# Mutations in a minibinder against a bacterial ester cyclase

Target, a bacterial ester cyclase: MNDFVAANVALLNSAFDAFNRGDTESCLERMASGFLINLAGAPAQLVGREAWKQGVEVLRAGFPDMRMEVQDIFGHGDRVAVRNLLRGTHTGEFQGVPPTGRVVEVMSNEFYRVSGGVIAEEWICTDLAGLMGQIG

Starting design: EAEQKLVSVPFEVEDENGKKVKRSVLVFRTPETKTLPGFLFVPLPDKSGERKLYKADLTLTFEDPDPKNAKVDSTLTEVPLR

A model of the two together, with the target as the first chain:
Amino acid sequence: MNDFVAANVALLNSAFDAFNRGDTESCLERMASGFLINLAGAPAQLVGREAWKQGVEVLRAGFPDMRMEVQDIFGHGDRVAVRNLLRGTHTGEFQGVPPTGRVVEVMSNEFYRVSGGVIAEEWICTDLAGLMGQIG
Amino acid sequence: EAEQKLVSVPFEVEDENGKKVKRSVLVFRTPETKTLPGFLFVPLPDKSGERKLYKADLTLTFEDPDPKNAKVDSTLTEVPLR
């Protein structure tokens, strides 16, 4: 159904716009209460919007100006695929590394499942080696 | 059934000059979790002062009631992309 796919893509774009405004509450409103988080390299799936919120707070503490710049986005069925560019400036402590003032720019390949008009699940592969190498 | 909580666990590594460097790893755990694998990328200076990147593979052991006091065992491997 093309209308559902277009709506799903619009939902993800609106969530990235909210993130880029620093509007965490609007991001949370677009997510299922049982939102599932699958991070490449993580030992287990995370559950809940609170887990997502805590992760964003840590990221924002290190990179208050972090933006998710969508490079490519498309949907099929209940899925949305996103090629993101994460850009920010290392002006806060991050994972014990004191602020360096360096600009970071890394790719994040992301896959989302939409259900009932909300984002229900994400699969995230972010270039963490690139991120830490750029601040180091 | 216990809720996962984000915990920041401090630990130290040695750089190539023998200097101890403080880092922290972020893990989600439940109160029943005794041991958890982890990893992070750690930028450290080499002997010449040039920046190098390592992957720190970690084992966290949660015996202390305060999870921030977890024991951290680390193995550092230089990232091959350098």

All structures and binding outcomes described here were computed rather than measured.

## L6R

L6R made the binder bind the target far worse in the prediction. Leu6, on the binder's first strand, had packed against target Gln54 and formed a backbone hydrogen bond with it. Arg6 kept the packing and added a salt bridge to target Glu57, but lost the hydrogen bond. A charged side chain may suit this helix surface poorly, even with a partner nearby. Leu6 was retained.

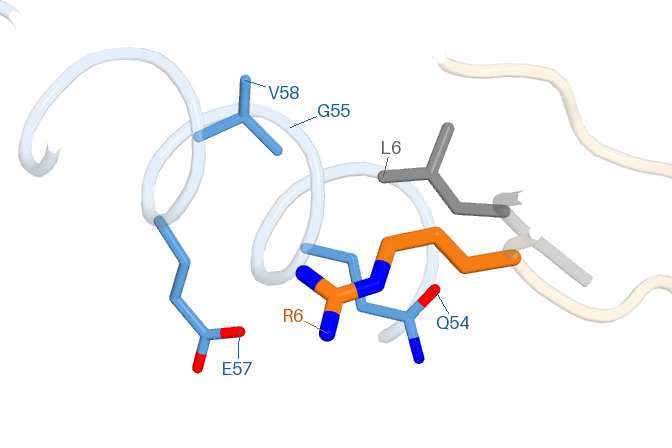
L6R beside target Gln54, Gly55, Glu57 and Val58, with the old side chain in gray, the new one in orange and target residues in blue. Only one of the repeated predictions is pictured each time, with dashes for its possible hydrogen bonds; the text counts only contacts that most of the models share.

## L6M

Once L6M was introduced, predicted binding became neither tighter nor weaker. Met6 packed against target Gln54 and Val58. It too lacked the backbone hydrogen bond, so that loss alone was unlikely to explain the arginine result, and nonpolar character seemed more important. The working design kept leucine.

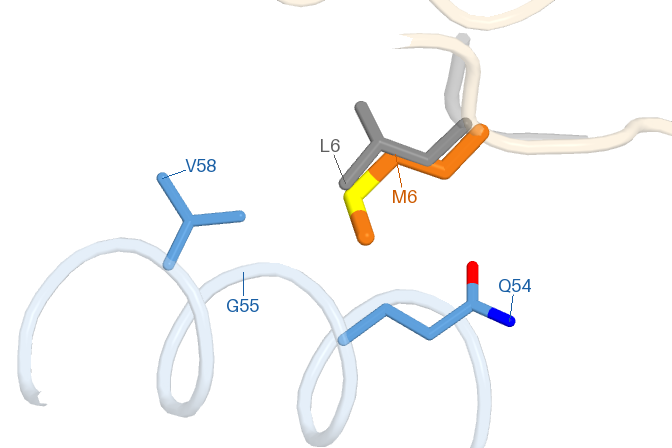
L6M with target Gln54, Gly55 and Val58.

## R51N

R51N was evaluated for its effect on binding, and the predicted effect was neutral. Arg51, on the binder's fourth strand, had lain against the like-charged target Arg102. Asn51 removed that contact while preserving the packing and hydrogen bond to target Gly136. Any relief of repulsion may have been offset by lost packing. Arg51 stayed.

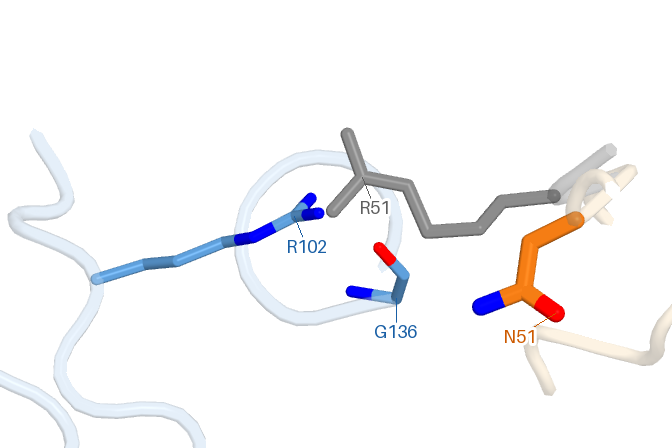
R51N with target Arg102 and Gly136.

## L40I

L40I left the binder's predicted binding about the same. On the third strand, Leu40 and its replacement both packed against Gln95 in a target loop, suggesting that this contact was indifferent to where the side chain branched. The mutation was not kept.

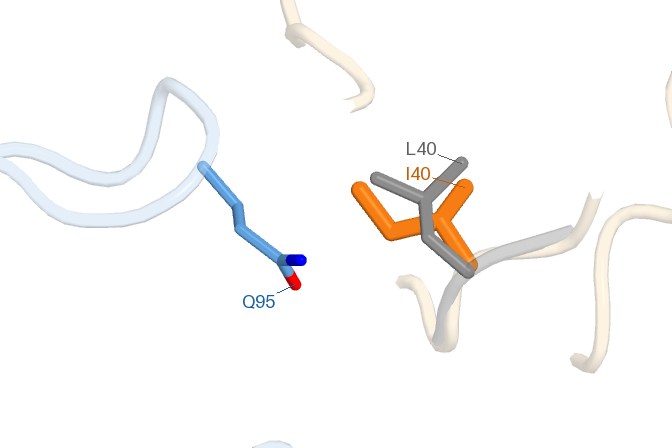
L40I next to target Gln95.

## L40Y

With L40Y in place, the binder was predicted to be neither tighter nor weaker. Tyr40 only grazed target Gln95. Elsewhere, binder Arg51 exchanged its hydrogen bond to the backbone of target Gly136 for bonds to Gly133 and Gln134, and binder Leu81 packed against Gly133. Position 40 appeared tolerant, and leucine remained.

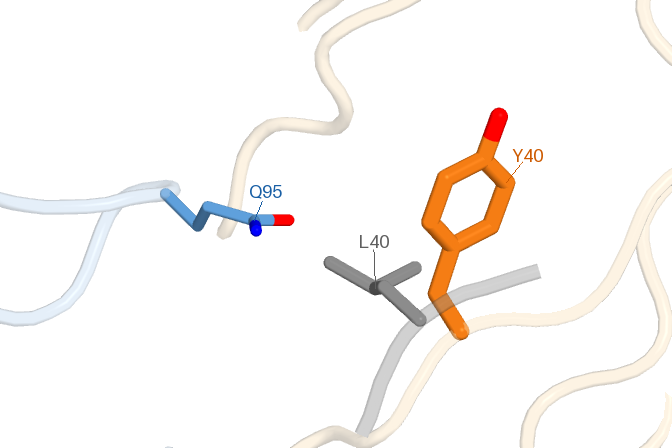
L40Y next to target Gln95.

## F41L

The predicted effect of F41L on binding was strongly unfavorable. Phe41, on the binder's third strand, had packed against Leu128, Ala129 and Met132 of a target helix. Leu41 reached the same residues but probably covered this hydrophobic patch less fully than the broad aromatic ring. Binder Ser24 also lost its hydrogen bond to the backbone of target Gly96. Phe41 was retained.

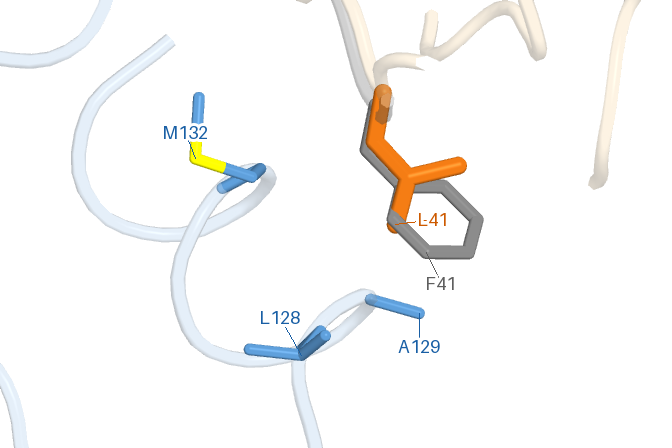
F41L against target Leu128, Ala129 and Met132.

## R23Q

R23Q made the binder bind far worse in the model. Arg23, on the second strand, had packed along Gly96 and Val97 of the target loop. Its long side chain may have been needed to cover that loop, but the glutamine design could not be placed reliably on the target, leaving the cause uncertain. Arg23 stayed.

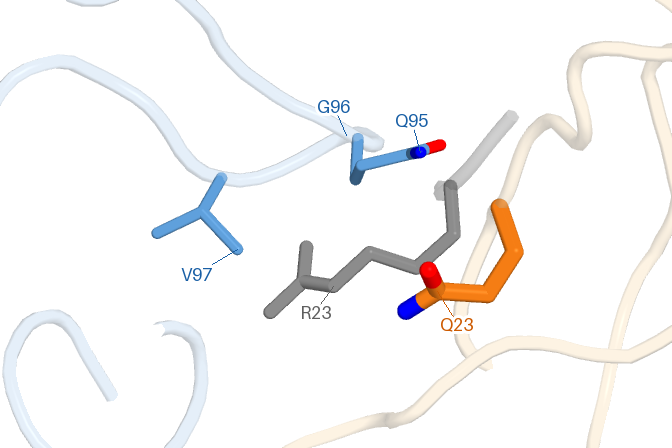
R23Q with target Gln95, Gly96 and Val97.

## L26F

Once L26F was introduced, the binder was predicted to bind more tightly. Leu26, on the second strand, had packed only against target Val58, whereas Phe26 also reached Gln95. The larger ring plausibly filled the space between the target's helix and loop. Binder Ser24 gained packing on Gln95 but lost its hydrogen bond to Gly96, while binder Pro43 and Arg51 lost packing on target Val97 and Arg102, respectively. This became the working design.

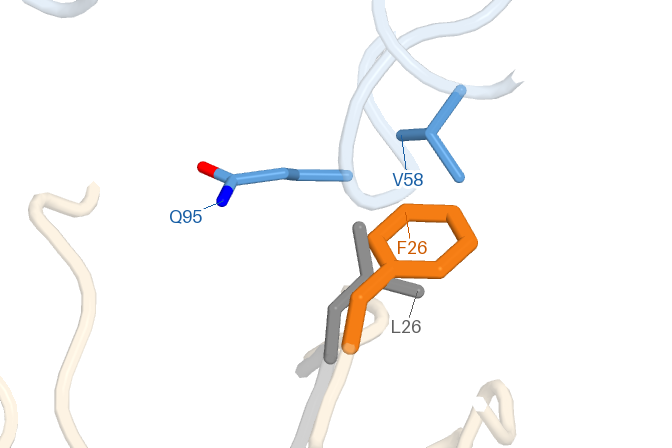
L26F with target Val58 and Gln95.

## L53K

L53K was assessed next, and its predicted effect was unfavorable. Leu53, on the binder's fourth strand, had covered target Ala129, Met132 and Gly133, but Lys53 packed only on Ala129. Binder Pro43 picked up contact with Met132, and binder Arg51 lost its packing on Gly136. A flexible, charged side chain probably fitted this nonpolar helix face less well. Leu53 was kept.

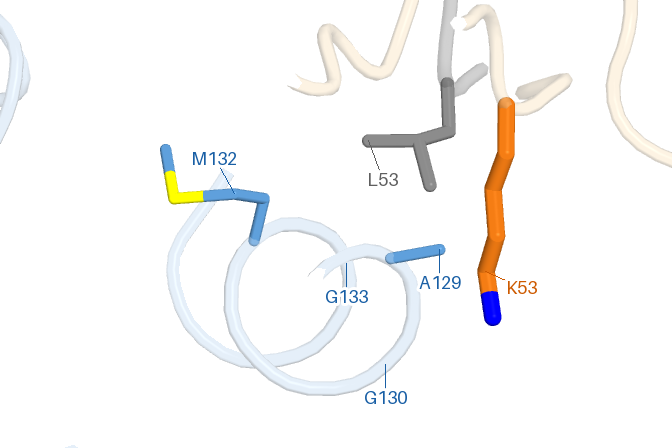
L53K with target Ala129, Gly130, Met132 and Gly133.

## F41R

F41R made predicted binding far worse. No reliable bound arrangement emerged, so nothing could be said about the contacts of Arg41. Together with F41L, the result suggested that target Leu128, Ala129 and Met132 called for a partner that was both large and hydrophobic. The working design kept Phe41.

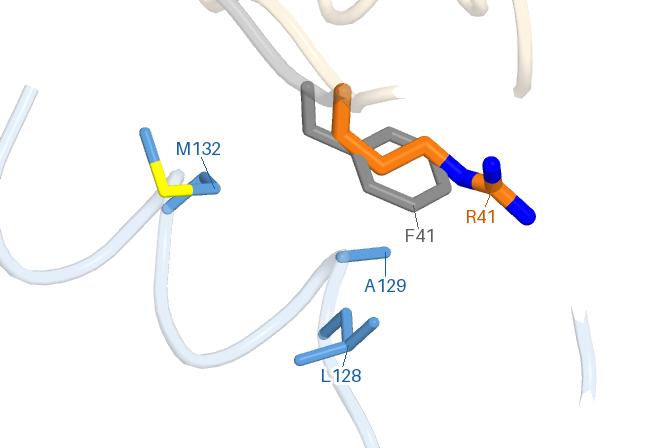
F41R with target Leu128, Ala129 and Met132.

## L81H

After L81H was introduced, the binder was modelled as neither tighter nor weaker. Leu81, in a loop at the binder's C-terminal end, had only brushed target Gly133, and His81 made no consistent contact. This peripheral position apparently contributed little, and the mutation was not adopted.

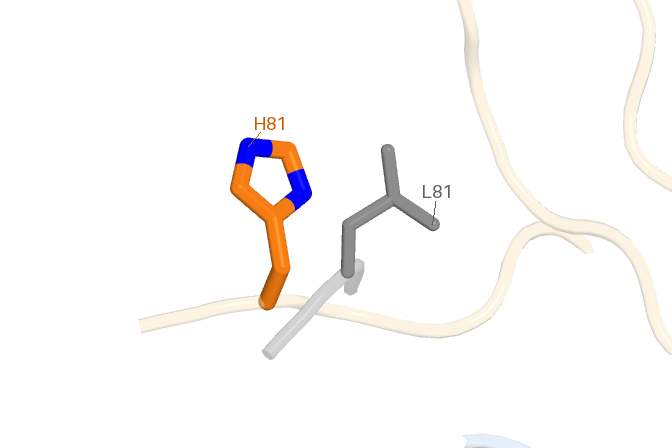
L81H, with the old binder laid onto the new pose and no target residue close enough to be drawn.

## K5R

Evaluation of K5R gave a neutral prediction. On the binder's first strand, lysine and arginine carried the same charge and made equally marginal contact with target Gln54. Neighboring binder Gln4 gained packing on target Leu46 without evident benefit. Lys5 remained.

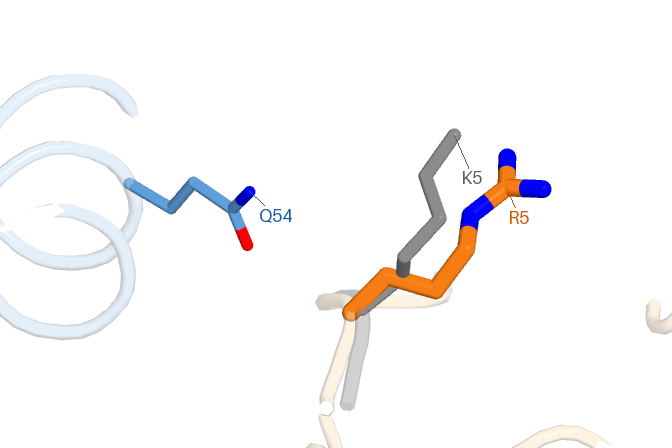
K5R near target Gln54.

## F26R

F26R made the binder bind far worse than the working design in the prediction. Arg26 still packed against target Val58, but both it and binder Ser24 lost packing on Gln95. Binder Gln4 gained packing on target Leu46 and a hydrogen bond to the backbone of Val47, which did not compensate. The three residues compared at position 26 suggested a preference for nonpolar bulk, with the ring fitting best. Phe26 was retained.

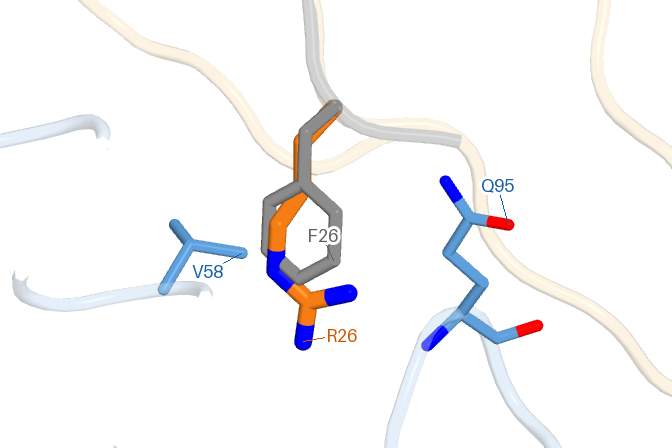
F26R with target Val58 and Gln95.

## S48K

Once S48K was introduced, the binder became a tighter one in the model. Neither serine nor lysine at this binder loop position made lasting contact with the target. Elsewhere, binder Pro43 regained packing on target Val97, binder Arg51 regained it on Arg102, and binder Arg82 formed a salt bridge with target Asp127. The benefit was presumably indirect, perhaps through a shift in the loop. S48K joined L26F in the working design.

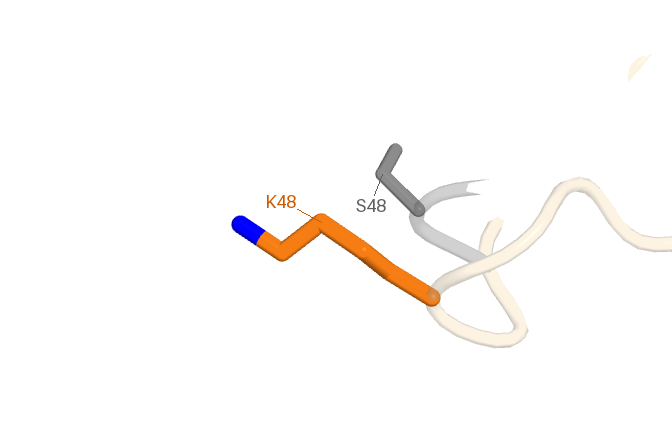
S48K, with no target residue close enough to be drawn.

## L53I

The predicted effect of L53I was unfavorable. Like lysine, Ile53 kept only the contact with target Ala129, giving up Met132 and Gly133. Binder Pro43 shifted from target Val97 to Met132, binder Arg23 lost packing on Gly96, and binder Arg51 no longer sat as close to the charge of Arg102. Since isoleucine is as nonpolar as leucine, shape probably mattered here, with leucine's more distant branch point giving better reach across the helix. Leu53 stayed.

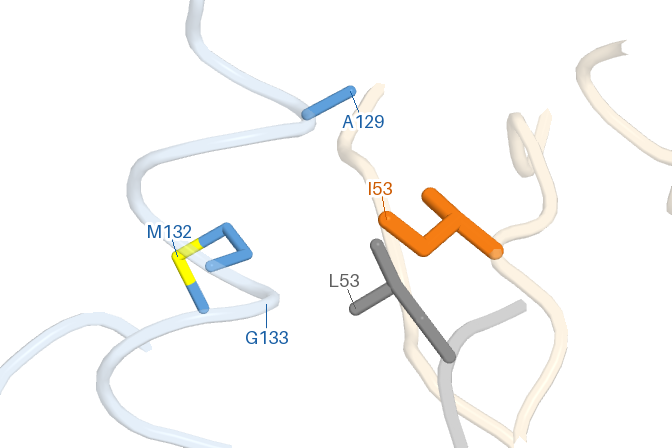
L53I with target Ala129, Met132 and Gly133.

## L58V

L58V made the binder bind the target better in the prediction. Binder position 58, on the fourth strand, had no persistent target contact with either side chain. However, binder Gln4 gained packing on target Leu46, and binder Phe26 extended its contacts to Phe94. Valine favors strand conformations and may have adjusted the binder's sheet, although the contacts did not establish a mechanism. L58V was added to the working design.

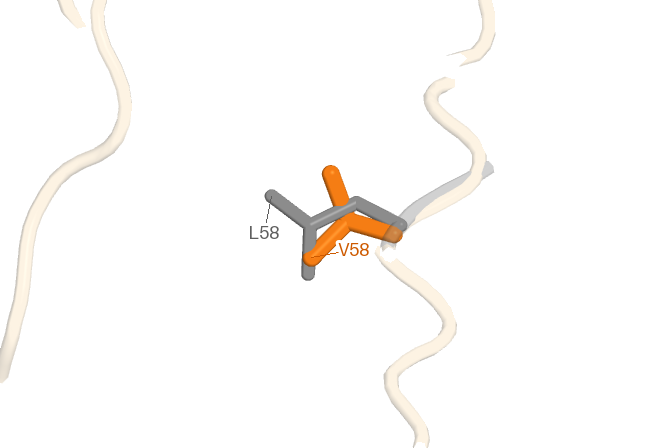
L58V, with no target residue close enough to be drawn.

## P43I

With P43I introduced, the binder was predicted to be much weaker. Pro43, on the third strand, had packed against target Val97 and Gly136. Ile43 kept Gly136 but traded Val97 for Gly133. Binder Arg51 lost packing on Gly136, and binder Gln4 lost its contacts with target Leu46 and Val47. Proline's compact ring and constrained backbone may have held this part of the binder in a better-fitting shape. Pro43 was retained.

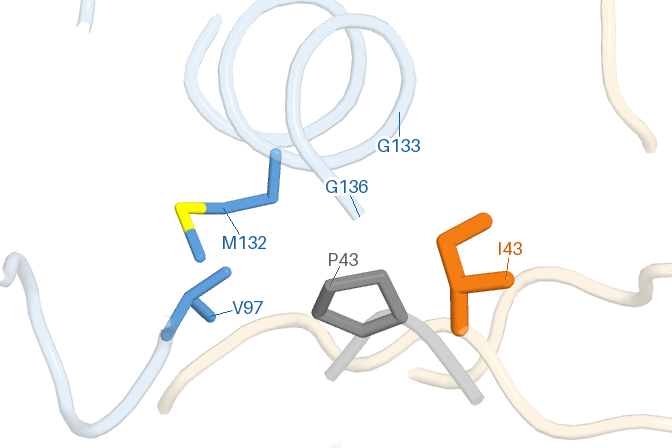
P43I with target Val97, Met132, Gly133 and Gly136.

## L36A

L36A was evaluated against the working design, and the predicted effect was neutral. Leu36, on the binder's third strand, had made only glancing contact with the target's Pro43, and Ala36 made no stable contact. Binder Gln4 again lost its packing on target Leu46 and its hydrogen bond to Val47, suggesting that these were dispensable and had not driven the P43I result. Leu36 remained.

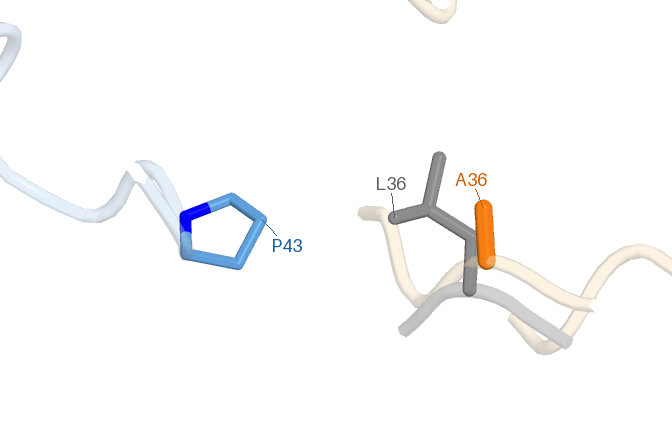
L36A near target Pro43.

## The final design and the target's preferences

The best design carried L26F+S48K+L58V. It was predicted to bind far better than the starting design, with a confidently modelled interface.

Final design: EAEQKLVSVPFEVEDENGKKVKRSVFVFRTPETKTLPGFLFVPLPDKKGERKLYKADVTLTFEDPDPKNAKVDSTLTEVPLR

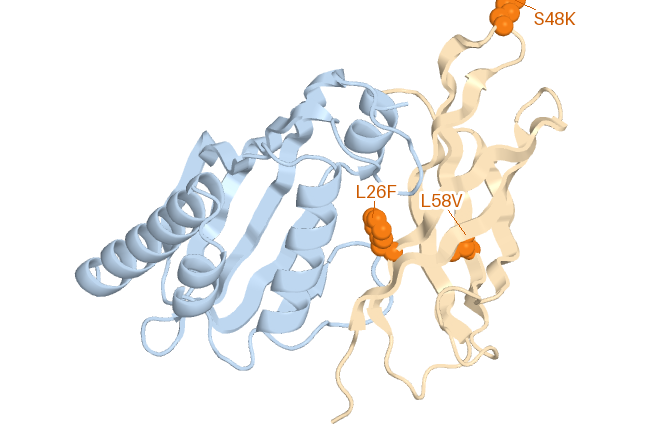
The final complex, with the target in pale blue, the binder in pale orange and side chains that differ from the start as orange spheres.

The predictions favored close nonpolar packing on two target helices and the loop from Phe94 to Val97. On the helix bearing Leu128, Ala129, Met132 and Gly133, the preferred binder residues were an aromatic Phe41 and a leucine at position 53. At the other helix, binder position 6 accepted leucine or methionine beside target Gln54 and Val58, while binder Phe26 spanned from Val58 to Phe94 and Gln95.

Along the target loop, the predictions favored the long Arg23 against Gly96 and Val97, and the compact Pro43 between Val97 and Gly136. Binder Ser24 formed a backbone hydrogen bond with target Gln95, binder Phe28 packed on Leu46, Ala51 and Gln54, and binder Phe39 packed on Gly41 and Leu128, but these positions were never varied. Binder positions 5, 36, 40, 51 and 81 tolerated the mutations tried, while Lys48 and Val58 improved predicted binding from outside the interface.

The predictions argued against positive charge at binder positions 6, 26, 41 and 53, even where a salt bridge formed. They also disfavored shortening Arg23 to glutamine and making seemingly mild nonpolar exchanges at positions 41, 43 and 53, where the target appeared to select for shape as well as hydrophobicity.